# A nanobody against a DinB family protein from Cytophagales

Target, a DinB family protein or possibly one domain of it: MKAEILRISHLLHETYEGSPWHGQPVKQVLQGINAQQAALRILSDTHTMWEIVRHMTAWRNFAFQKIEGDRSFDILNAEQDWPFIDVADESNWQEDLQALENSQQQLLQAINTMEDKGLEDIVNGRQYTFYILLHGIIQHDLYHTGQIALLKKHLKV

Starting nanobody (VHH), 124 residues: QVQLVESGGGLVQAGDSLRLACAASGIRVGNYSIGWFRQAPGKEREYIARIRGLTDTTYYADSVKGRYTISRDNAKNTAYLQMNSLKPEDTANYYCAAGPWWVKSTKPEDYLYWGQGTQVTVSS

The two are predicted to dock like this:
């Protein structure tokens, strides 16, 4: 039975690069942002758009690892949660956008190997199910796309 | 359990080529940055090359640029270091290491998992 898997896979595709109900998908909101803009800390106590992109990649990698990679992998500290950007140049920005894209495709492939019953399993090392995790990634896209959209308006891009 | 196992070292003549392999288990090499380092007797570990996790972007130390090529085969879960135009100065124990996918560092301490090394000896 894969009805829930197919719904999750469809929603994750839609929020990333499709036509989601709520508005702009992740790839669309990131269009036109260059490295200097992405690295700009617009609000002093908030994350940059670049840090948000790395954060979204980190959690997609986490989900992939838990499904079919190193299931003992975990995000336990701030560096894993919000990987540090030490050089803010355009080639590094484009590489990180490619890493996000590749993490999305890898995660979709992993999700499509699952069956609905597997969604009830507890994520190794956590106290929540794969159902919660994967819907969480979808909700995470909406949450952070909203943040990026607001920051982007501040930059007139 | 994460393991990295290097192979392909040996004794060669100056000008020869060697291909080192780093076979991984317990991780997927595509999701980690894979680095090669070397250590000659009495010296600190020297960064050689890196292939970044989640992408295929490669980086090289100036001392080996143009002579060495790092690559990855995700189906075999193995990373490779092709070494051409070998010099006696390349004589060292060669280590592969795996770090987080975002690692761009040349510092050994930023890598999480290490192999045991494979010896490369280049005679003149």
């Amino acid at each position: 039975m894969k009805a829930e898997i197919l719904r999750i896979s469809h929603l994750l595709h839609e929020t990333y690069e499709g036509s989601p109900w709520h508005g702009q998908p992740v790839k669309q909101v990131l269009q036109g942002i260059n490295a200097q803009q992405a690295a700009l800390r617009i609000l002093s106590d908030t994350h940059t758009m670049w840090e948000i992109v790395r954060h979204m990649t980190a959690w997609r990698n986490f989900a992939f690892q838990k499904i079919e990679g190193d299931r003992s992998f975990d995000i336990l500290n701030a560096e894993q949660d919000w990987p540090f950007i030490d050089v803010a140049d355009e080639s590094n920005w484009q590489e990180d956008l490619q890493a996000l894209e590749n993490s999305q495709q890898q995660l979709l492939q992993a999700i499509n190997t699952m069956e609905d019953k597997g969604l009830e399993d507890i994520v190794n090392g956590r106290q929540y199910t794969f159902y919660i995790l994967l819907h969480g990634i979808i909700q995470h896209d909406l949450y952070h796309t909203g943040q990026i959209a607001l920051l982007k308006k501040h930059l007139k891009v | 359990q994460v393991q990295l196992v290097e192979s392909g070292g040996g004794l060669v003549q100056a000008g020869d080529s060697l291909r080192l392999a780093c076979a991984a288990s317990g991780i997927r090499v595509g999701n980690y940055s894979i680095g090669w380092f070397r250590q000659a007797p009495g010296k600190e570990r020297e960064y050689i090359a890196r292939i970044r996790g989640l992408t295929d972007t490669t980086y090289y130390a100036d001392s080996v640029k143009g002579r060495y090529t790092i690559s990855r085969d995700n189906a075999k879960n193995t990373a490779y270091l092709q070494m051409n135009s070998l010099k006696p100065e390349d004589t060292a124990n060669y280590y592969c290491a795996a770090g987080p996918w975002w690692v761009k560092s040349t510092k050994p301490e930023d890598y999480l998992y290490w192999g045991q090394g494979t010896q490369v000896t280049v005679s003149s």

The site was largely helical. Its helices presented the target's R54, T57, A58, N61, F64 and Q65, along with E79, Q80 and a stretch from N92 to Q106 that included the acidic pair E95 and D96. Loops contributed E68, D70, P83 and D86. Both chains are numbered sequentially, without an antibody numbering scheme. All structures and binding outcomes here came from computation, with no laboratory measurement behind them.

In the starting model, the binder's CDR1 met target F64 and its neighbours, CDR2 lay along the helix from E95 to N102, and CDR3 reached R54, P83 and N92. Each trial introduced one mutation into the current lead, the best design up to that point.

## Trial 1: G26D

G26D, in CDR1, left predicted affinity essentially unchanged. The binder's glycine had only grazed target D70, and the aspartate did no more. Binder W102 lost its packing against target Q80, at no evident cost. Position 26 seemed too peripheral for the added charge to matter, and the starting design remained the current lead.

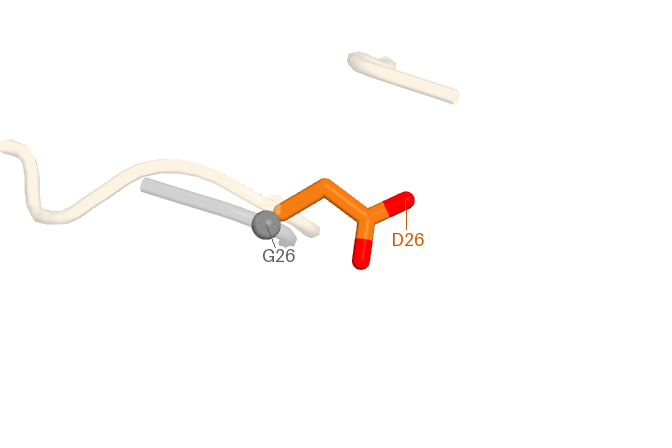
G26D, with the old side chain in gray and the new in orange; target residues, blue in the close-ups, are too distant to appear here. Dashes in these pictures mark polar contacts in a single prediction; the discussion ignores those that don't recur across predictions.

## Trial 2: N31S

Predicted affinity fell with N31S, also in CDR1. The binder's asparagine had hydrogen-bonded to target N61 and Q106 while resting against F64. The serine variant could not be placed reliably on the target and was dropped. Serine is polar too, but was probably too short to span this part of the site.

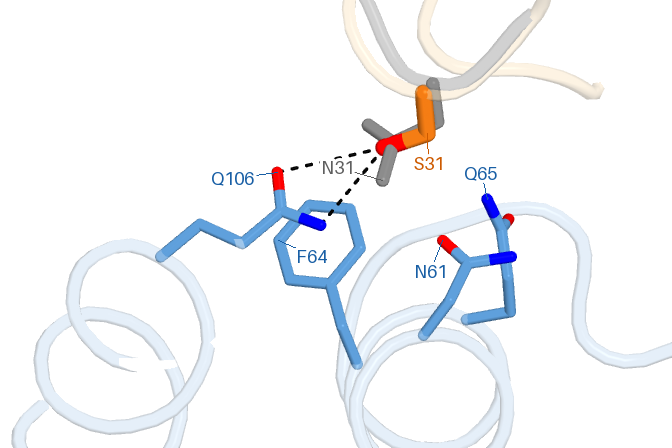
N31S beside target N61, F64, Q65 and Q106.

## Trial 3: W102N

The CDR3 mutation W102N caused a large decrease in predicted affinity. The tryptophan had lain against target E79, Q80 and P83, and without it no dependable binding mode emerged. An indole ring offers a broad face to proline and to the methylene groups of polar side chains, which a small amide presumably could not replace. W102 was kept.

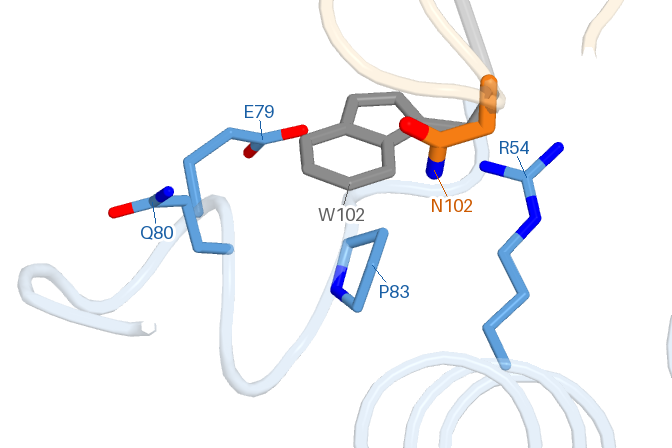
W102N with target R54, E79, Q80 and P83.

## Trial 4: T55Y

With T55Y, in CDR2, predicted affinity fell sharply. The binder's threonine had hydrogen-bonded to target E95 and fitted against Q98 and A99. The tyrosine variant had no trustworthy modelled complex and was discarded. A residue lying this close to a helix may simply have had no room for an aromatic ring.

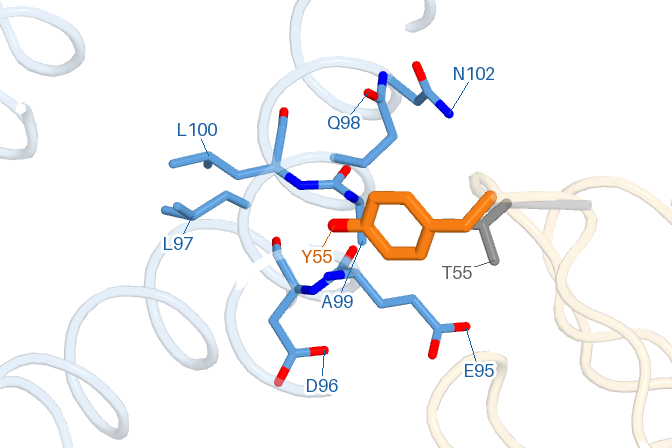
T55Y, superimposed on the earlier design's pose, beside the target's E95 to N102 stretch.

## Trial 5: W102Q

W102Q decreased predicted affinity, though less severely than W102N had. The position of the nanobody again became uncertain, so nothing could be said to replace the tryptophan's packing on target E79, Q80 and P83. Both amides fell short, which suggested that this patch favored a large hydrophobic surface. The current lead did not change.

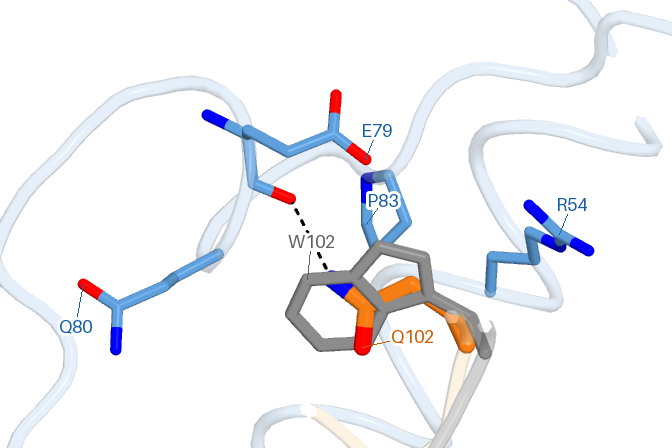
W102Q near target R54, E79, Q80 and P83.

## Trial 6: T57I

Predicted affinity held about level when the binder's CDR2 received T57I. Threonine had both touched target E95 and hydrogen-bonded to it, whereas isoleucine kept only the packing. Binder T55 also lost its hydrogen bond to E95, and binder R52 its packing there. These interactions appeared dispensable with another β-branched residue at position 57, but the mutation brought no gain and was not adopted.

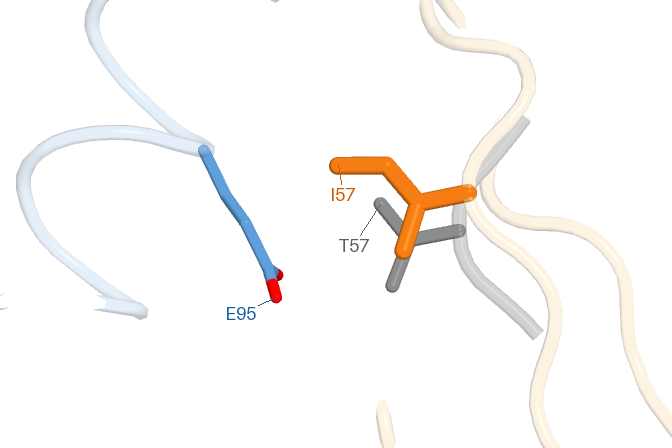
Binder T57I next to target E95.

## Trial 7: T55V

T55V raised predicted affinity. Valine has nearly the shape of threonine, with a methyl group in place of the hydroxyl. It gave up the hydrogen bond to target E95 and packed against that residue instead, while staying in contact with Q98 and A99. In CDR1, binder R28 gained packing against target F64.

Position 55 apparently suited a compact nonpolar group, which could cover the helix surface without the cost of stripping water from a hydroxyl. The T55V variant became the current lead.

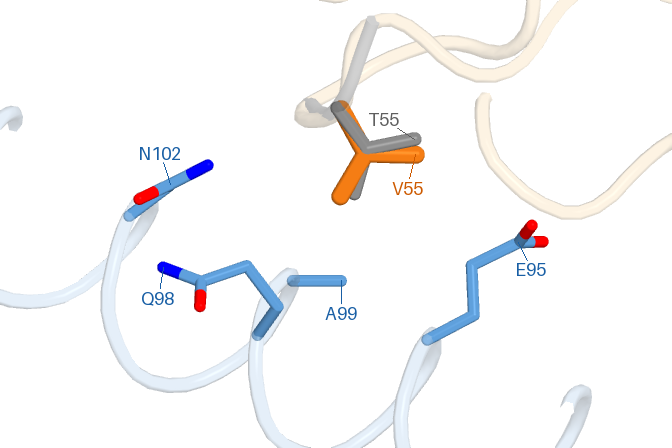
T55V against target E95, Q98, A99 and N102.

## Trial 8: R52K

Predicted affinity decreased with R52K, in CDR2. Like the arginine, the lysine formed salt bridges with target E95 and D96, packed on E95 and sat near the like charge of target R54. The local contacts therefore did not explain the result. Farther away, binder R28 lost its packing on target F64 and binder W101 its packing on A58, perhaps reflecting a small shift of the whole nanobody. R52 was retained.

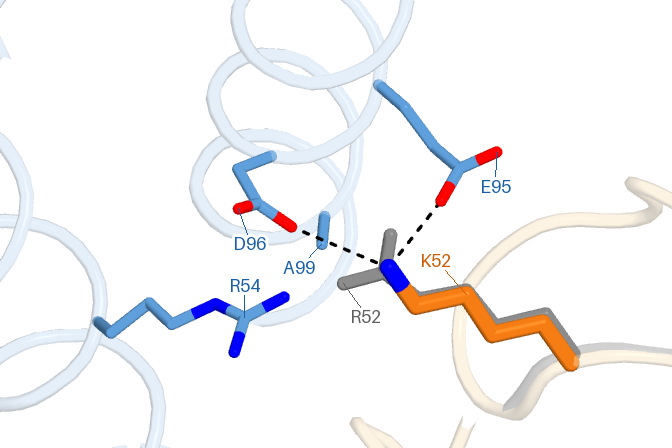
R52K among target R54, E95, D96 and A99.

## Trial 9: K104R

K104R, in CDR3, increased predicted affinity. In the current lead, the lysine had hydrogen-bonded to target N92 and formed a salt bridge with E95. Arginine kept these interactions, added salt bridges to D86 and D96, and packed against N92. Binder Y32 also gained a hydrogen bond to target D70.

A guanidinium group can donate hydrogen bonds in several directions, which probably suited this cluster of carboxylates well enough to outweigh its new proximity to the positive target R54. The design carrying T55V and K104R became the current lead.

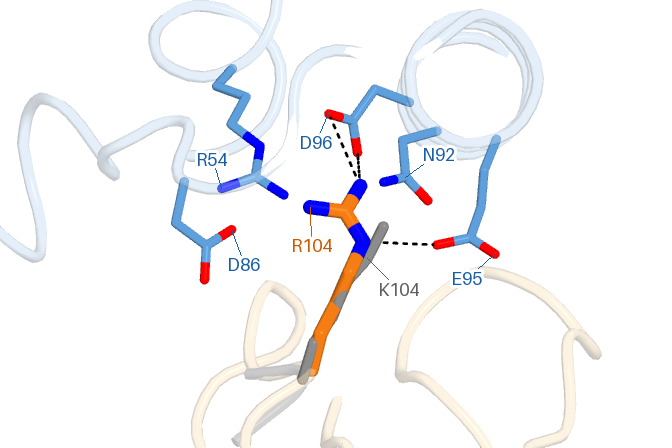
K104R with target R54, D86, N92, E95 and D96.

## Trial 10: N31Y

A steep fall in predicted affinity followed N31Y. The tyrosine packed against target F64 and Q106 but lacked the asparagine's hydrogen bonds to N61 and Q106. Binder I27 and Y32 lost their contacts with target D70, and binder V55 lost its packing on E95. Binder R104 gained a salt bridge to target D89 and a hydrogen bond to S91, evidently without compensating. The ring may have been too bulky to leave CDR1 seated as before, and it was not kept.

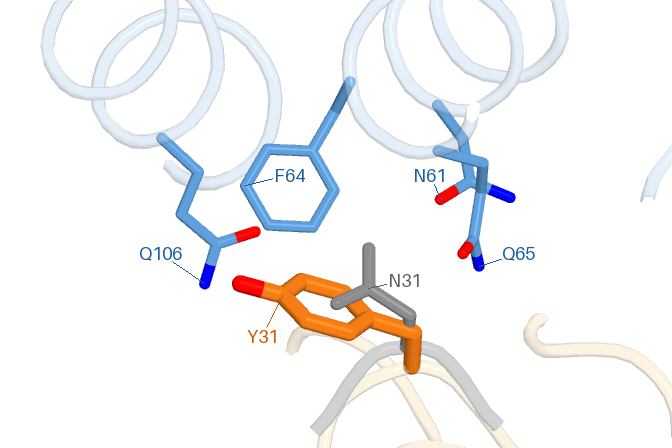
N31Y beside target N61, F64, Q65 and Q106.

## Trial 11: T57Q

Predicted affinity fell a long way with T57Q in the binder. Glutamine still touched target E95 but no longer hydrogen-bonded to it. Isoleucine had lost the same bond without penalty, albeit in an earlier design, so that loss alone was an unconvincing explanation. A β-branched side chain may have supported this part of CDR2 better than a long, flexible one. The threonine stayed.

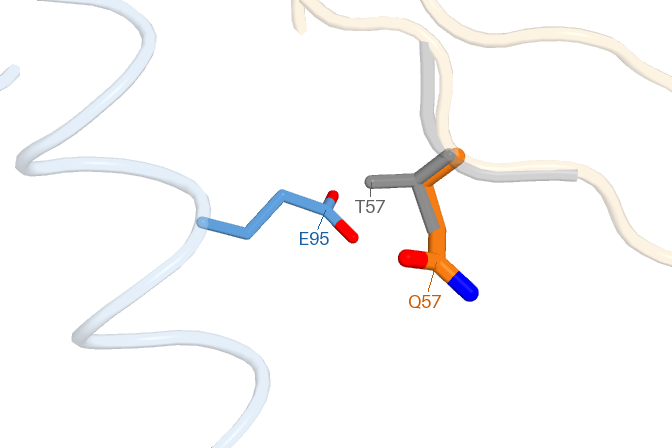
Binder T57Q next to target E95.

## Trial 12: R52K

Tried on the current lead that now included K104R, R52K lowered predicted affinity greatly. The arginine had formed salt bridges with target E95 and D96, but this time the lysine variant gave no reliable arrangement to compare, and it was set aside. The decrease in both backgrounds suggested that positive charge was not enough, and that arginine's reach or flat guanidinium group mattered.

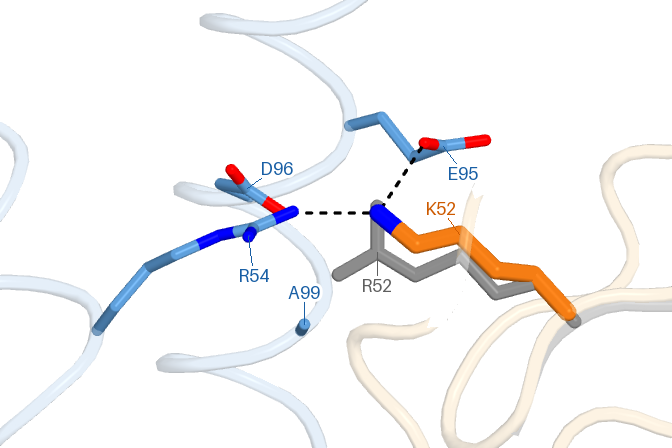
R52K with target R54, E95, D96 and A99.

## Trial 13: N31L

N31L made little difference to predicted affinity. Leucine gave up the hydrogen bonds to target N61 and Q106 and packed against F64 and Q65. Elsewhere, binder R28 gained a salt bridge to target E68, binder R104 gained one to D89, and binder R52 formed a hydrogen bond to N92. The contacts of binder I27 and Y32 with target D70 disappeared, as did the packing of R52 on E95.

Leucine resembles asparagine in length and branching, so a similar fit, helped by the new contacts, may have offset the losses. The current lead kept N31.

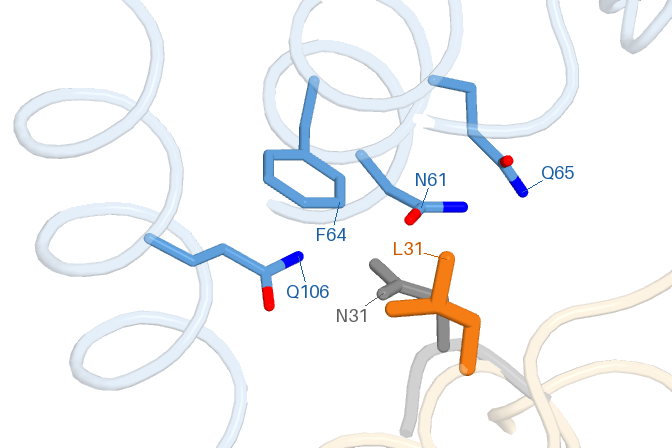
N31L beside target N61, F64, Q65 and Q106.

## Trial 14: L54R

The binder mutation L54R, in CDR2, produced a large fall in predicted affinity. Leucine had rested on target A99, with its backbone hydrogen-bonded to N102. The arginine variant could not be docked with any certainty and was not carried forward. A long, charged side chain was probably a poor match for the small nonpolar surface around an alanine.

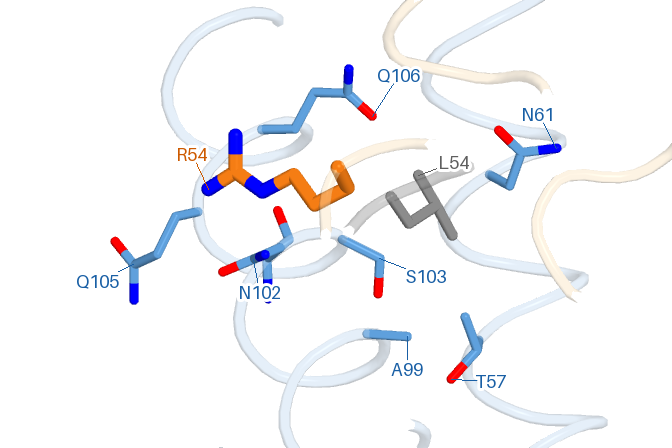
Binder L54R, overlaid on the earlier design's pose, near target T57, N61, A99, N102, S103 and Q106.

## Trial 15: V55L

Predicted affinity decreased steeply with V55L. Valine had fitted against target E95, Q98 and A99, whereas the leucine variant had no well-defined placement. Leucine is also hydrophobic, but it is longer and branches farther from the backbone. Together with the tyrosine result, this pointed to a tight space favoring a small β-branched residue. V55 remained.

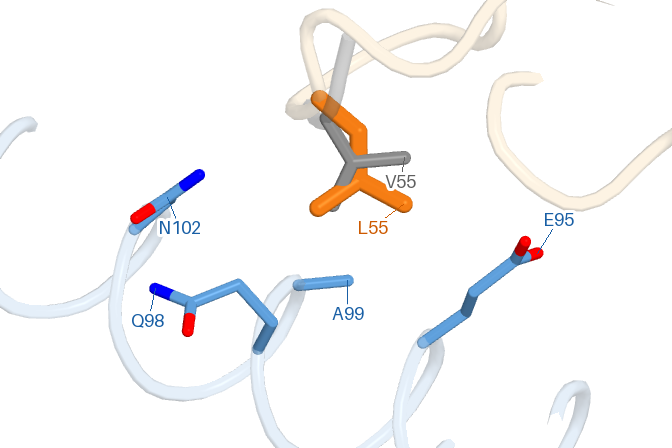
V55L against target E95, Q98, A99 and N102.

## Trial 16: N31S

Introduced into the current lead, N31S decreased predicted affinity, as it had in the starting design. This time the model showed serine only brushing target N61, F64, Q65 and Q106, without the asparagine's hydrogen bonds or packing. Binder I27 and Y32 lost contact with target D70, and binder R52 no longer packed on E95. This supported the inference that serine was too short, and the mutation was dropped.

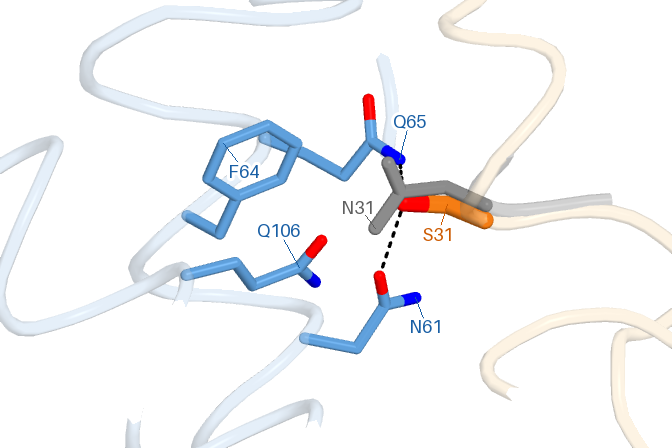
N31S among target N61, F64, Q65 and Q106.

## Trial 17: N31F

With N31F, predicted affinity fell heavily, and the current lead stood. Phenylalanine traded the hydrogen bonds to target N61 and Q106 for packing on F64 and Q65. As with leucine, binder R104 gained a salt bridge to target D89, while the CDR1 contacts with D70 and the packing of binder R52 on E95 were lost.

Those shared changes could not explain why leucine had been tolerated. Phenylalanine lacked the extra contacts that R28 and R52 made in the leucine variant, and, like tyrosine, it may have been too large for the position.

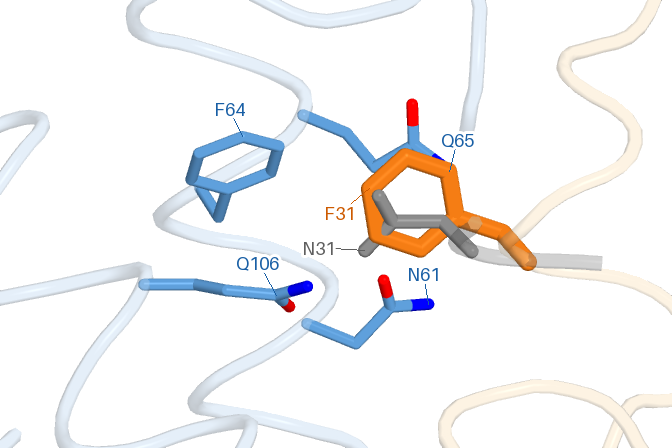
N31F beside target N61, F64, Q65 and Q106.

## Trial 18: L54S

L54S in the binder brought a large decrease in predicted affinity, and no convincing complex was modelled. Serine could in principle have kept the backbone hydrogen bond to target N102, but it offered little to replace the leucine's packing on A99. Since a small polar residue and a long charged one had both fared badly, hydrophobic contact seemed the likely requirement. L54 was kept.

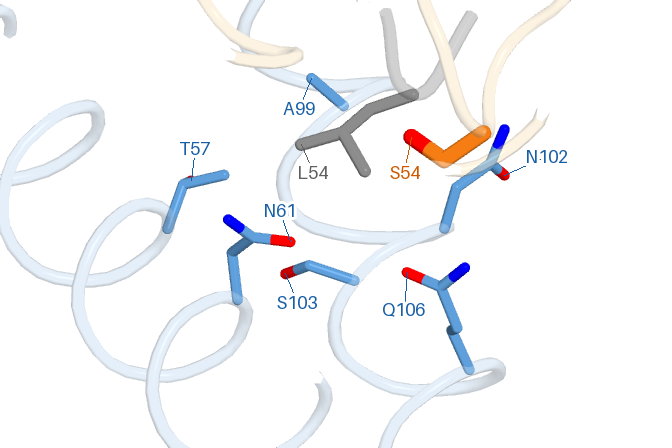
Binder L54S near target T57, N61, A99, N102, S103 and Q106.

## The final design

The best design overall carried T55V and K104R. Its predicted affinity was far higher than that of the starting nanobody, and its interface was modelled with confidence.

Final sequence: QVQLVESGGGLVQAGDSLRLACAASGIRVGNYSIGWFRQAPGKEREYIARIRGLVDTTYYADSVKGRYTISRDNAKNTAYLQMNSLKPEDTANYYCAAGPWWVRSTKPEDYLYWGQGTQVTVSS

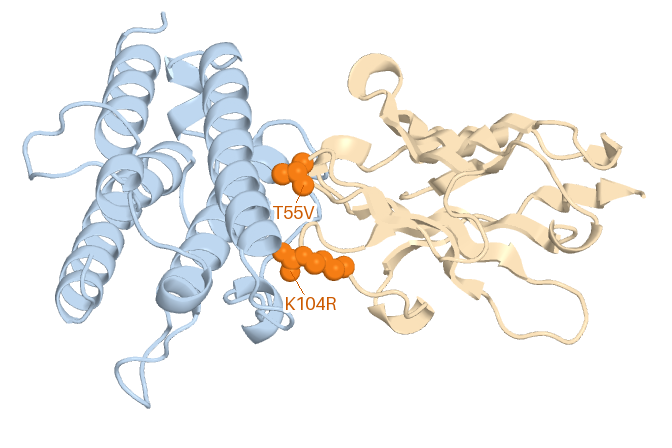
The final complex, with the target in pale blue, the binder in pale orange and the side chains changed by T55V and K104R as orange spheres.

## What the predictions favored for this target

At the acidic patch around target E95 and D96, the predictions favored arginine over lysine at both binder positions 52 and 104, with R104 also reaching D86 and N92. Along the adjoining helix they favored closely fitting nonpolar residues: leucine at 54 over target A99, and valine at 55 against E95, Q98 and A99. Serine or arginine at 54 and leucine or tyrosine at 55 were choices to avoid. Binder position 57 accepted β-branched threonine or isoleucine, but not glutamine.

In CDR3, tryptophan at 102 was preferred to either amide for covering target E79, Q80 and P83. Its neighbour W101 packed on target R54, T57, A58 and N61, but was never varied. In CDR1, position 31 favored a medium-sized side chain near target N61, F64 and Q106, with asparagine and leucine about equal, serine apparently too small and aromatic rings too large. Across the site, preserving charge or hydrophobicity alone did not ensure that predicted affinity held, and the size and shape of the side chain appeared to matter as well.